Side-chain substitutions in a minibinder against a DUF866 protein

The starting design was a helical minibinder of 63 residues, modelled with its second and third helices lying against strands and loops of a DUF866 domain-containing protein from Bilateria. All structures and binding changes described here were predicted by computation, and none was observed in an experiment.

The target sequence, possibly one domain of the protein: MVKIALQIKATLESIDKLYTNHPYYQWFLKLKCGSCGEVTEKFHDLTEAEKIPQKHNRSETNLLIKCKLCSRENSIDVVEGSNGQFRSSDEGKFKTLVIFDCRGVEPVDFEPKSGWIAVGEDDGKTFEDVDLTEKEWADYDDKNQNSVGVYELEWQFVKVK

The starting binder: SAFEALREFYENATPEQRERFDYLVARDFGKIVEKIRALASSEEDFERRLRPVVERLKRRILQ

A model of the two together, with the target as the first chain:
């Protein structure tokens, strides 16, 4: 059982904070099997809001996945309370956005789709369902009459305790 | 003007950069121009608001 943080880094234009529509955000991940090293060919999604019962006990998980090579059943959860925000003070640095509790797998790739929320600086407009699939987004804050954006989105996975 | 500078940038761009330009115009830049047009009090005000947006677009395309 390993805890792994997904961290992001981005350039911000007039954005105070950037976060996901927790607990409904779909985390699209490629997963590496800890037993045999096989990486999933496609992204698999999990959300904190969705719980899947495990057959051999009464526990629940956000995603249950069987390795296609070695048939080991593995699971991964969003750690409760780990959902974070990327603030303007974090610009240019990696910041933890969510932590996963990993049992037999580890995430190795991430695809940031839509479902992001961006809030403009100086009590600016809230933009919902922002799409970061292409690692960038721009809009105009008609409340504060200035442009806003998120650019050069990067990510990494870091083991945590 | 900001549009004249953008046209010159496009004319000197590589085919890949032009394709990215067309994509960004369709995705977000076009809507931003419309919003600025709706808010601007004059052509001078429109130009002033548009200028930083055009410079950001150029940076997005170059990287």
């Amino acid at each position: 059982m390993v805890k792994i943080a997904l961290q992001i880094k981005a350039t911000l234009e007039s954005i105070d904070k950037l976060y996901t529509n927790h607990p409904y955000y779909q985390w699209f991940l490629k997963l590496k099997c800890g037993s045999c090293g096989e990486v999933t060919e496609k992204f698999h999604d999990l959300t904190e809001a969705e719980k899947i019962p495990q057959k051999h006990n009464r526990s629940e998980t956000n995603l249950l996945i069987k390795c296609k090579l070695c048939s080991r059943e593995n699971s991964i959860d969003v750690v409760e309370g780990s959902n974070g925000q990327f603030r303007s003070s974090d610009e240019g640095k990696f910041k933890t956005l969510v932590i996963f509790d990993c049992r037999g797998v580890e995430p190795v790739d991430f695809e940031p789709k839509s479902g992001w929320i961006a809030v403009g600086e100086d009590d600016g407009k809230t933009f919902e369902d922002v799409d970061l699939t292409e690692k960038e987004w721009a809009d105009y804050d008609d409340k504060n009459q200035n442009s806003v954006g998120v650019y050069e989105l990067e990510w990494q996975f870091v083991k945590v305790k | 003007s900001a549009f004249e500078a953008l046209r010159e940038f496009y004319e000197n761009a590589t085919p890949e950069q032009r394709e990215r330009f067309d994509y960004l115009v369709a995705r977000d830049f076009g809507k931003i121009v419309e919003k600025i047009r709706a808010l601007a009090s004059s052509e001078e005000d429109f130009e002033r608001r548009l200028r930083p947006v055009v410079e950001r677009l150029k940076r997005r395309i170059l990287q």

On helix 2, the binder's I32, I36 and L39 gathered around target Y140. Salt bridges lay to either side, joining binder R20 and R60 to target E136, binder K35 to target D139, and binder R56 to target E13. Each design below made one substitution in the reference, meaning the best design so far, and was compared with it.

R56T, on helix 3, underperformed the starting design in silico. The arginine had paired with target E13 and rested against target Y151, whereas threonine only grazed E13. The short side chain apparently offered nothing to replace those contacts.

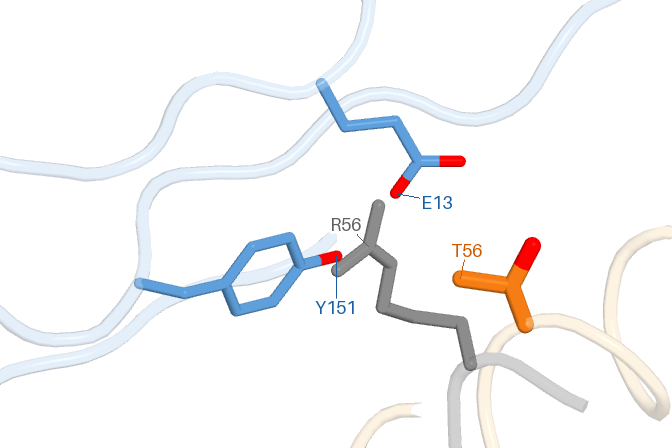
R56T beside target E13 and Y151, with the old side chain in gray, the new one in orange and target residues in blue. Throughout, dashed lines are the polar contacts of just the one model drawn; the text counts only contacts that most of the models share.

D28R, on helix 2, was computed to be unfavorable. Aspartate had sat against target A138, but arginine lay on target Y151 and the binder shifted. Binder R56 gained a hydrogen bond to target S14, while binder R20, Y23 and R27 lost contacts with target E136, E134 and D131, respectively. The longer side chain may not have fitted the original pose.

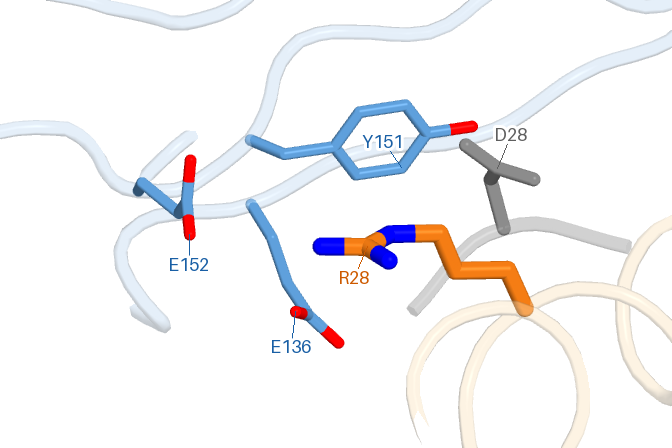
D28R with target E136, Y151 and E152, the old binder laid onto the new pose.

R56D gave a predicted loss. Arginine's contacts with target E13 and Y151 disappeared, and aspartate found no lasting partner. The binder moved, with its R27 taking over both contacts. A short acidic side chain was probably a poor match for the surface around the acidic E13.

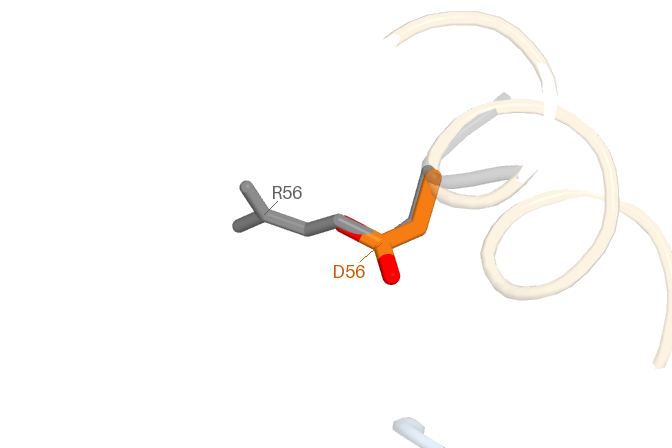
R56D, with the old binder laid onto the new pose.

L24F, on helix 2, was predicted to be harmful. Leucine had only brushed target E136, and the larger phenylalanine settled against target A138. Meanwhile, binder R27 exchanged its hydrogen bonds to the target backbone for a salt bridge with E136, and binder R56 left target Y151. Those rearrangements may have cost more than the ring added.

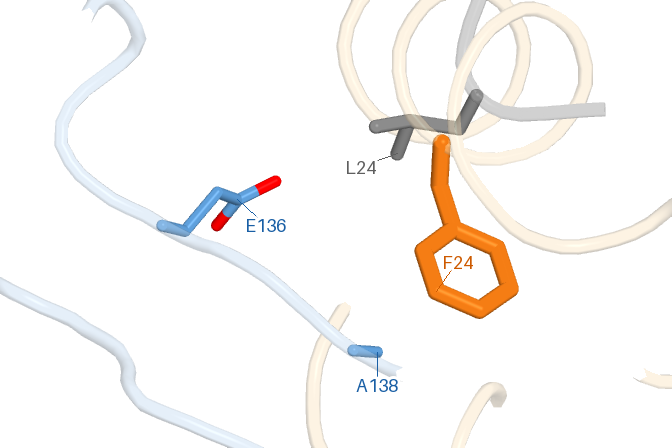
L24F with target E136 and A138.

R27E was expected to reduce affinity sharply. This helix 2 arginine had hydrogen-bonded to the backbone of target D131 and E136, and with glutamate the binder could not be placed reliably. A carboxylate cannot donate those bonds, and the acidic patch would plausibly repel it.

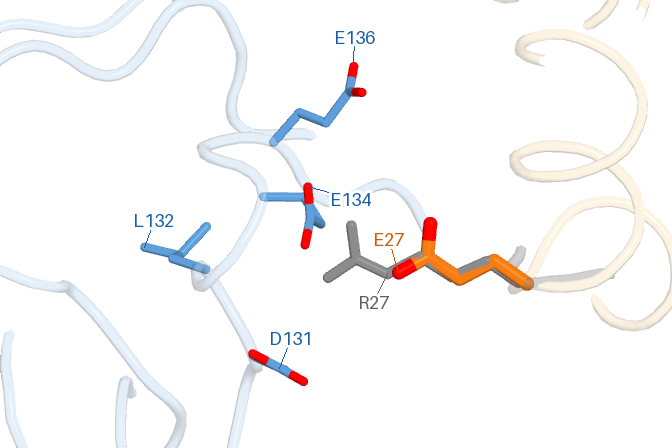
R27E laid onto the earlier design's pose, with target D131, L132, E134 and E136.

P52R, on helix 3, brought a large predicted loss. Proline had made no consistent contact with the target, yet replacing it left the binding pose uncertain. The contacts do not explain this result.

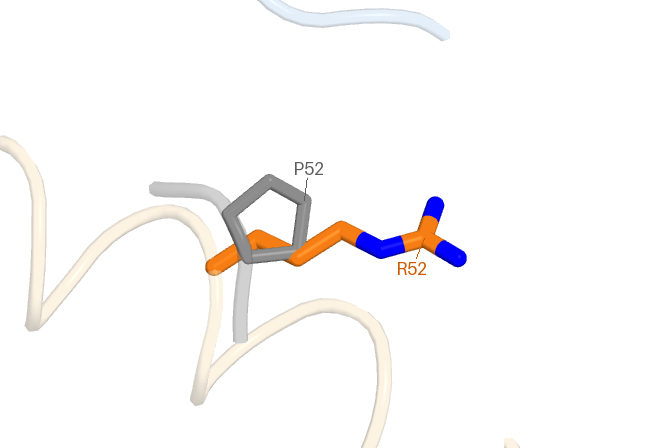
A close view of P52R.

F29Y, on helix 2, outperformed the starting design in silico and became the reference. Phenylalanine had no stable target contact, and tyrosine, with its added hydroxyl, only skimmed target A138 and Y151. The benefit may have been indirect: binder D28 gained a hydrogen bond to the A138 backbone and binder R27 a salt bridge with target E136. Both also appeared with L24F, however, so they are at best a partial explanation.

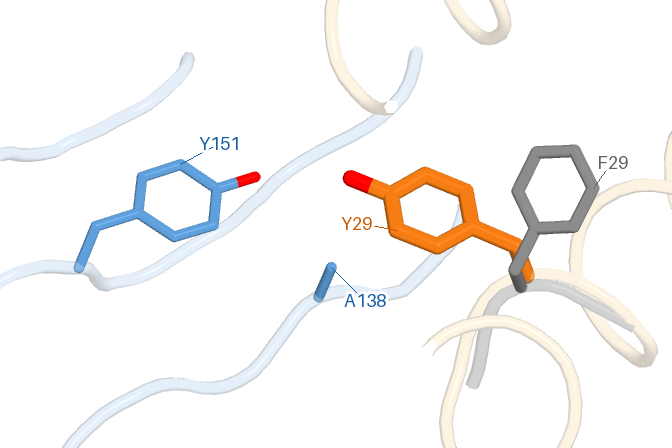
F29Y with target A138 and Y151.

D28R, now alongside Y29, underperformed the new reference in silico. Arginine touched target A138 and Y151 but gave up aspartate's hydrogen bond to the A138 backbone. Again the pose shifted and binder R20 parted from target E136. New hydrogen bonds from binder R56 to target S14 and S147 apparently did not compensate.

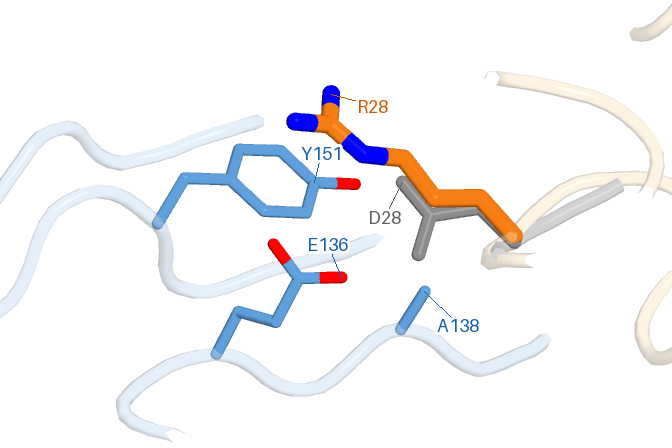
D28R with target E136, A138 and Y151, the old binder overlaid on the new pose.

R56H was computed to be unfavorable. Histidine stayed against target E13 and Y151 and hydrogen-bonded to both, but arginine's salt bridge with E13 was gone. In this pose, a mostly neutral ring may have been a poor exchange for the charge pair.

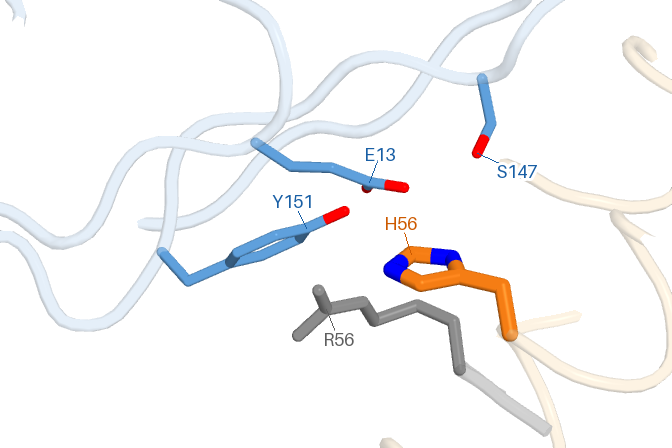
R56H with target E13, S147 and Y151.

D28H produced a predicted gain and was carried forward with F29Y. Where aspartate had engaged only target A138, histidine lay along target E136, W137 and A138 and hydrogen-bonded to E136. A flat, polar ring probably suited this strand, and it removed a negative charge near acidic target residues. Elsewhere, binder R48 and R49 gained hydrogen bonds to target Q145 and Y140, respectively, although binder R27 lost its salt bridge with E136.

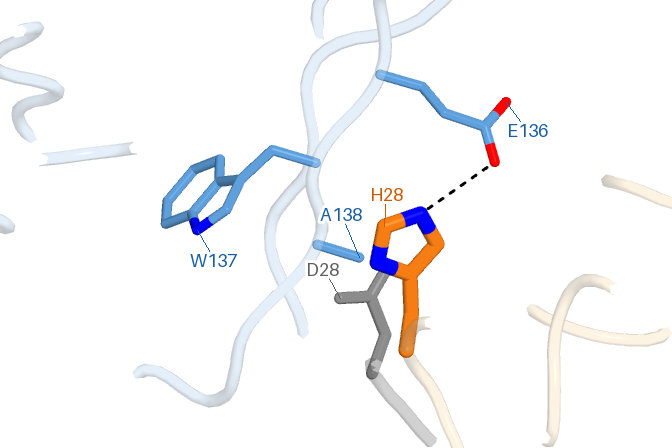
D28H with target E136, W137 and A138.

I36Y, on helix 2, was predicted to be very harmful. Isoleucine had nestled against target Y140, and the tyrosine design had no dependable pose. With binder I32 and L39 also crowding around that ring, there was probably too little room for a bulky aromatic side chain.

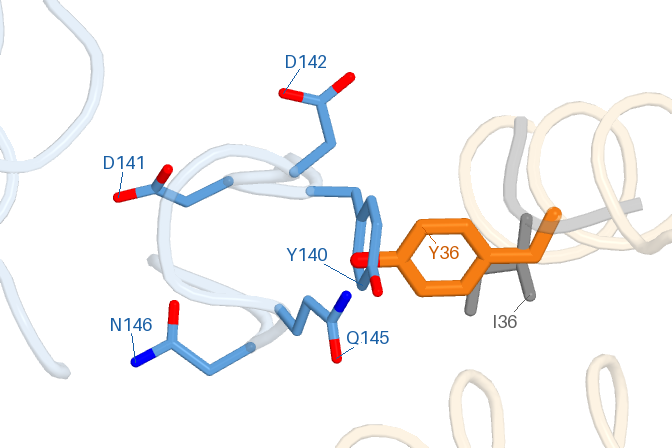
I36Y laid onto the earlier design's pose, with target Y140, D141, D142, Q145 and N146.

H28N underperformed the reference by a wide margin in silico. Asparagine kept only a faint contact with target A138, losing histidine's hydrogen bond to target E136 and its packing along the strand. Binder R56 and R60 formed salt bridges with target E13 and E136, respectively, but these seemingly could not make up for the smaller side chain's poor reach.

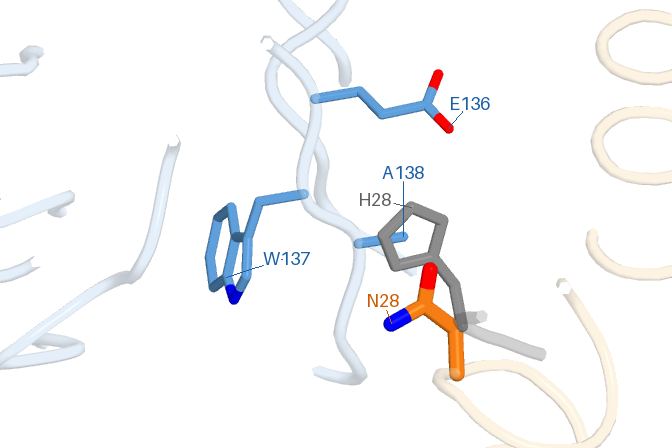
H28N with target E136, W137 and A138.

R56Q was expected to enhance affinity, and it joined F29Y and D28H in the reference. By this stage the arginine no longer formed a salt bridge with target E13, instead touching E13 and target N146 and hydrogen-bonding to target S14 and the S147 backbone. Glutamine concentrated on S147, bonding to both its backbone and its side chain, and binder Y29 gained a hydrogen bond to the same serine. With no charge pair left to lose at this position, a neutral amide may have been the better fit. The earlier substitutions here had all removed an intact salt bridge.

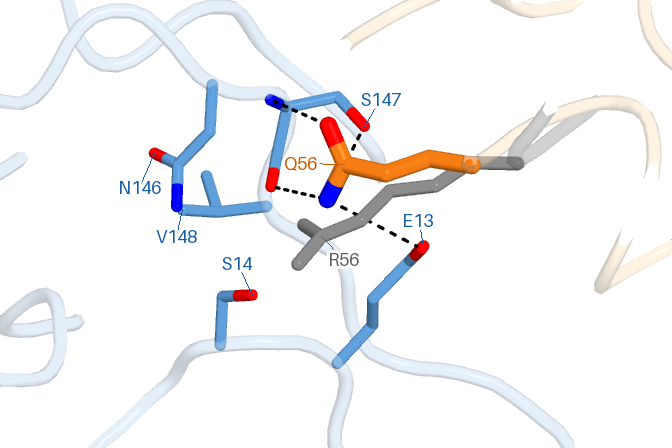
R56Q with target E13, S14, N146, S147 and V148.

K35R, on helix 2, led to a predicted loss despite keeping the charge. Lysine had formed a salt bridge with target D139, whereas arginine leaned on target Y140 and came close to the positive target K125. The swap appears to have traded an attraction for a repulsion.

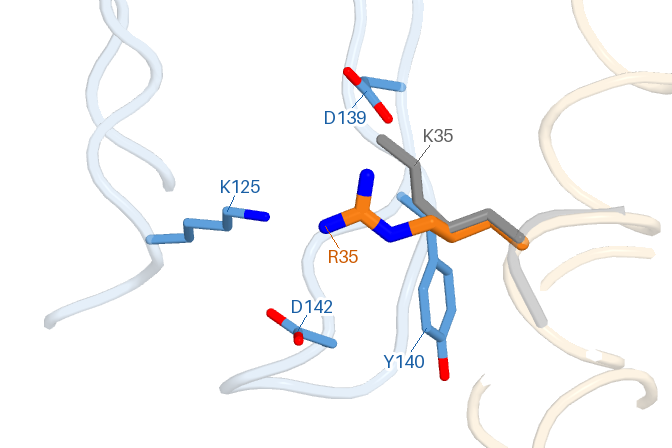
K35R with target K125, D139, Y140 and D142.

L39H, on helix 2, was predicted to be harmless but no better, so the reference kept leucine. Leucine had rested on target Y140 and D142, while histidine touched only D142 and hydrogen-bonded to it. Binder R49 also lost its salt bridge with that aspartate, so the gains and losses may have cancelled.

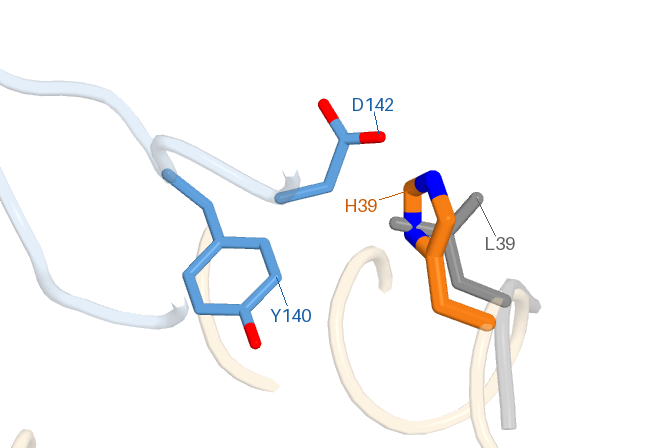
L39H with target Y140 and D142.

H28Q was computed to be strongly unfavorable. Glutamine preserved the hydrogen bond to target E136 and the contact with target A138, but no longer packed against E136 or target W137. Binder Y29 also let go of target S147. Taken with H28N, this suggests that histidine's broad contact with the strand mattered and that the hydrogen bond alone was not enough.

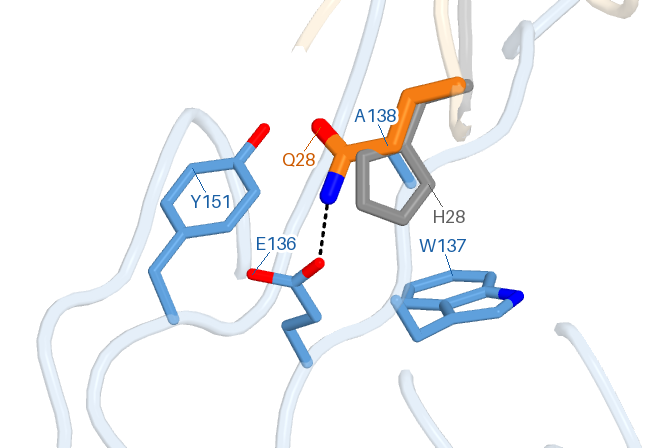
H28Q with target E136, W137, A138 and Y151.

The best design overall combined D28H, F29Y and R56Q. It far outperformed the starting design in silico, and its interface was predicted with confidence.

Its sequence: SAFEALREFYENATPEQRERFDYLVARHYGKIVEKIRALASSEEDFERRLRPVVEQLKRRILQ

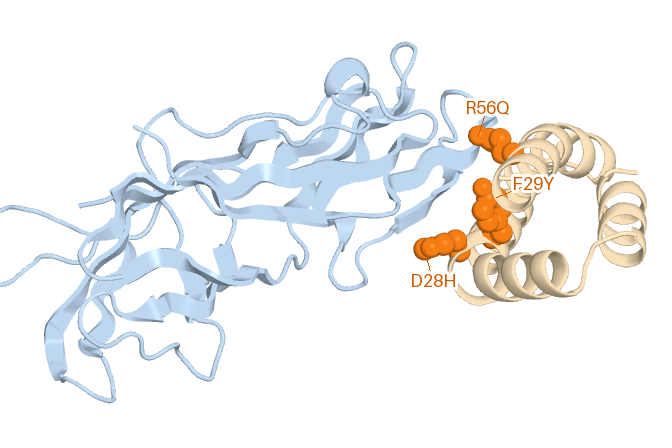
The whole final complex, with the target in pale blue, the binder in pale orange and the side chains changed by D28H, F29Y and R56Q as orange spheres.

The predictions favor a binder that covers the target's stretch from E136 to Y140 and makes polar contacts around it. At binder position 28 they favor histidine, which both packed along that stretch and hydrogen-bonded to E136. Target Y140 was held by the binder's aliphatic I32, I36, L39 and V53, with histidine tolerated at 39. With H28 present, binder Y29 and Q56 supplied a hydroxyl and an amide for target S147. Positive side chains had specific places: binder R27 by target E134, binder K35 at target D139, and binder R48 and R49 near target Q145, with R49 also pairing with target D142.

In the binder, the predictions argue against a negative charge at 27 or 56, a bulky aromatic at 24 or 36, arginine at 28, 35 or 52, and an amide in place of H28. Threonine and histidine at 56 also fared poorly, though they were tried only while arginine there still paired with target E13, so a preference at one position is best read together with the rest of the interface.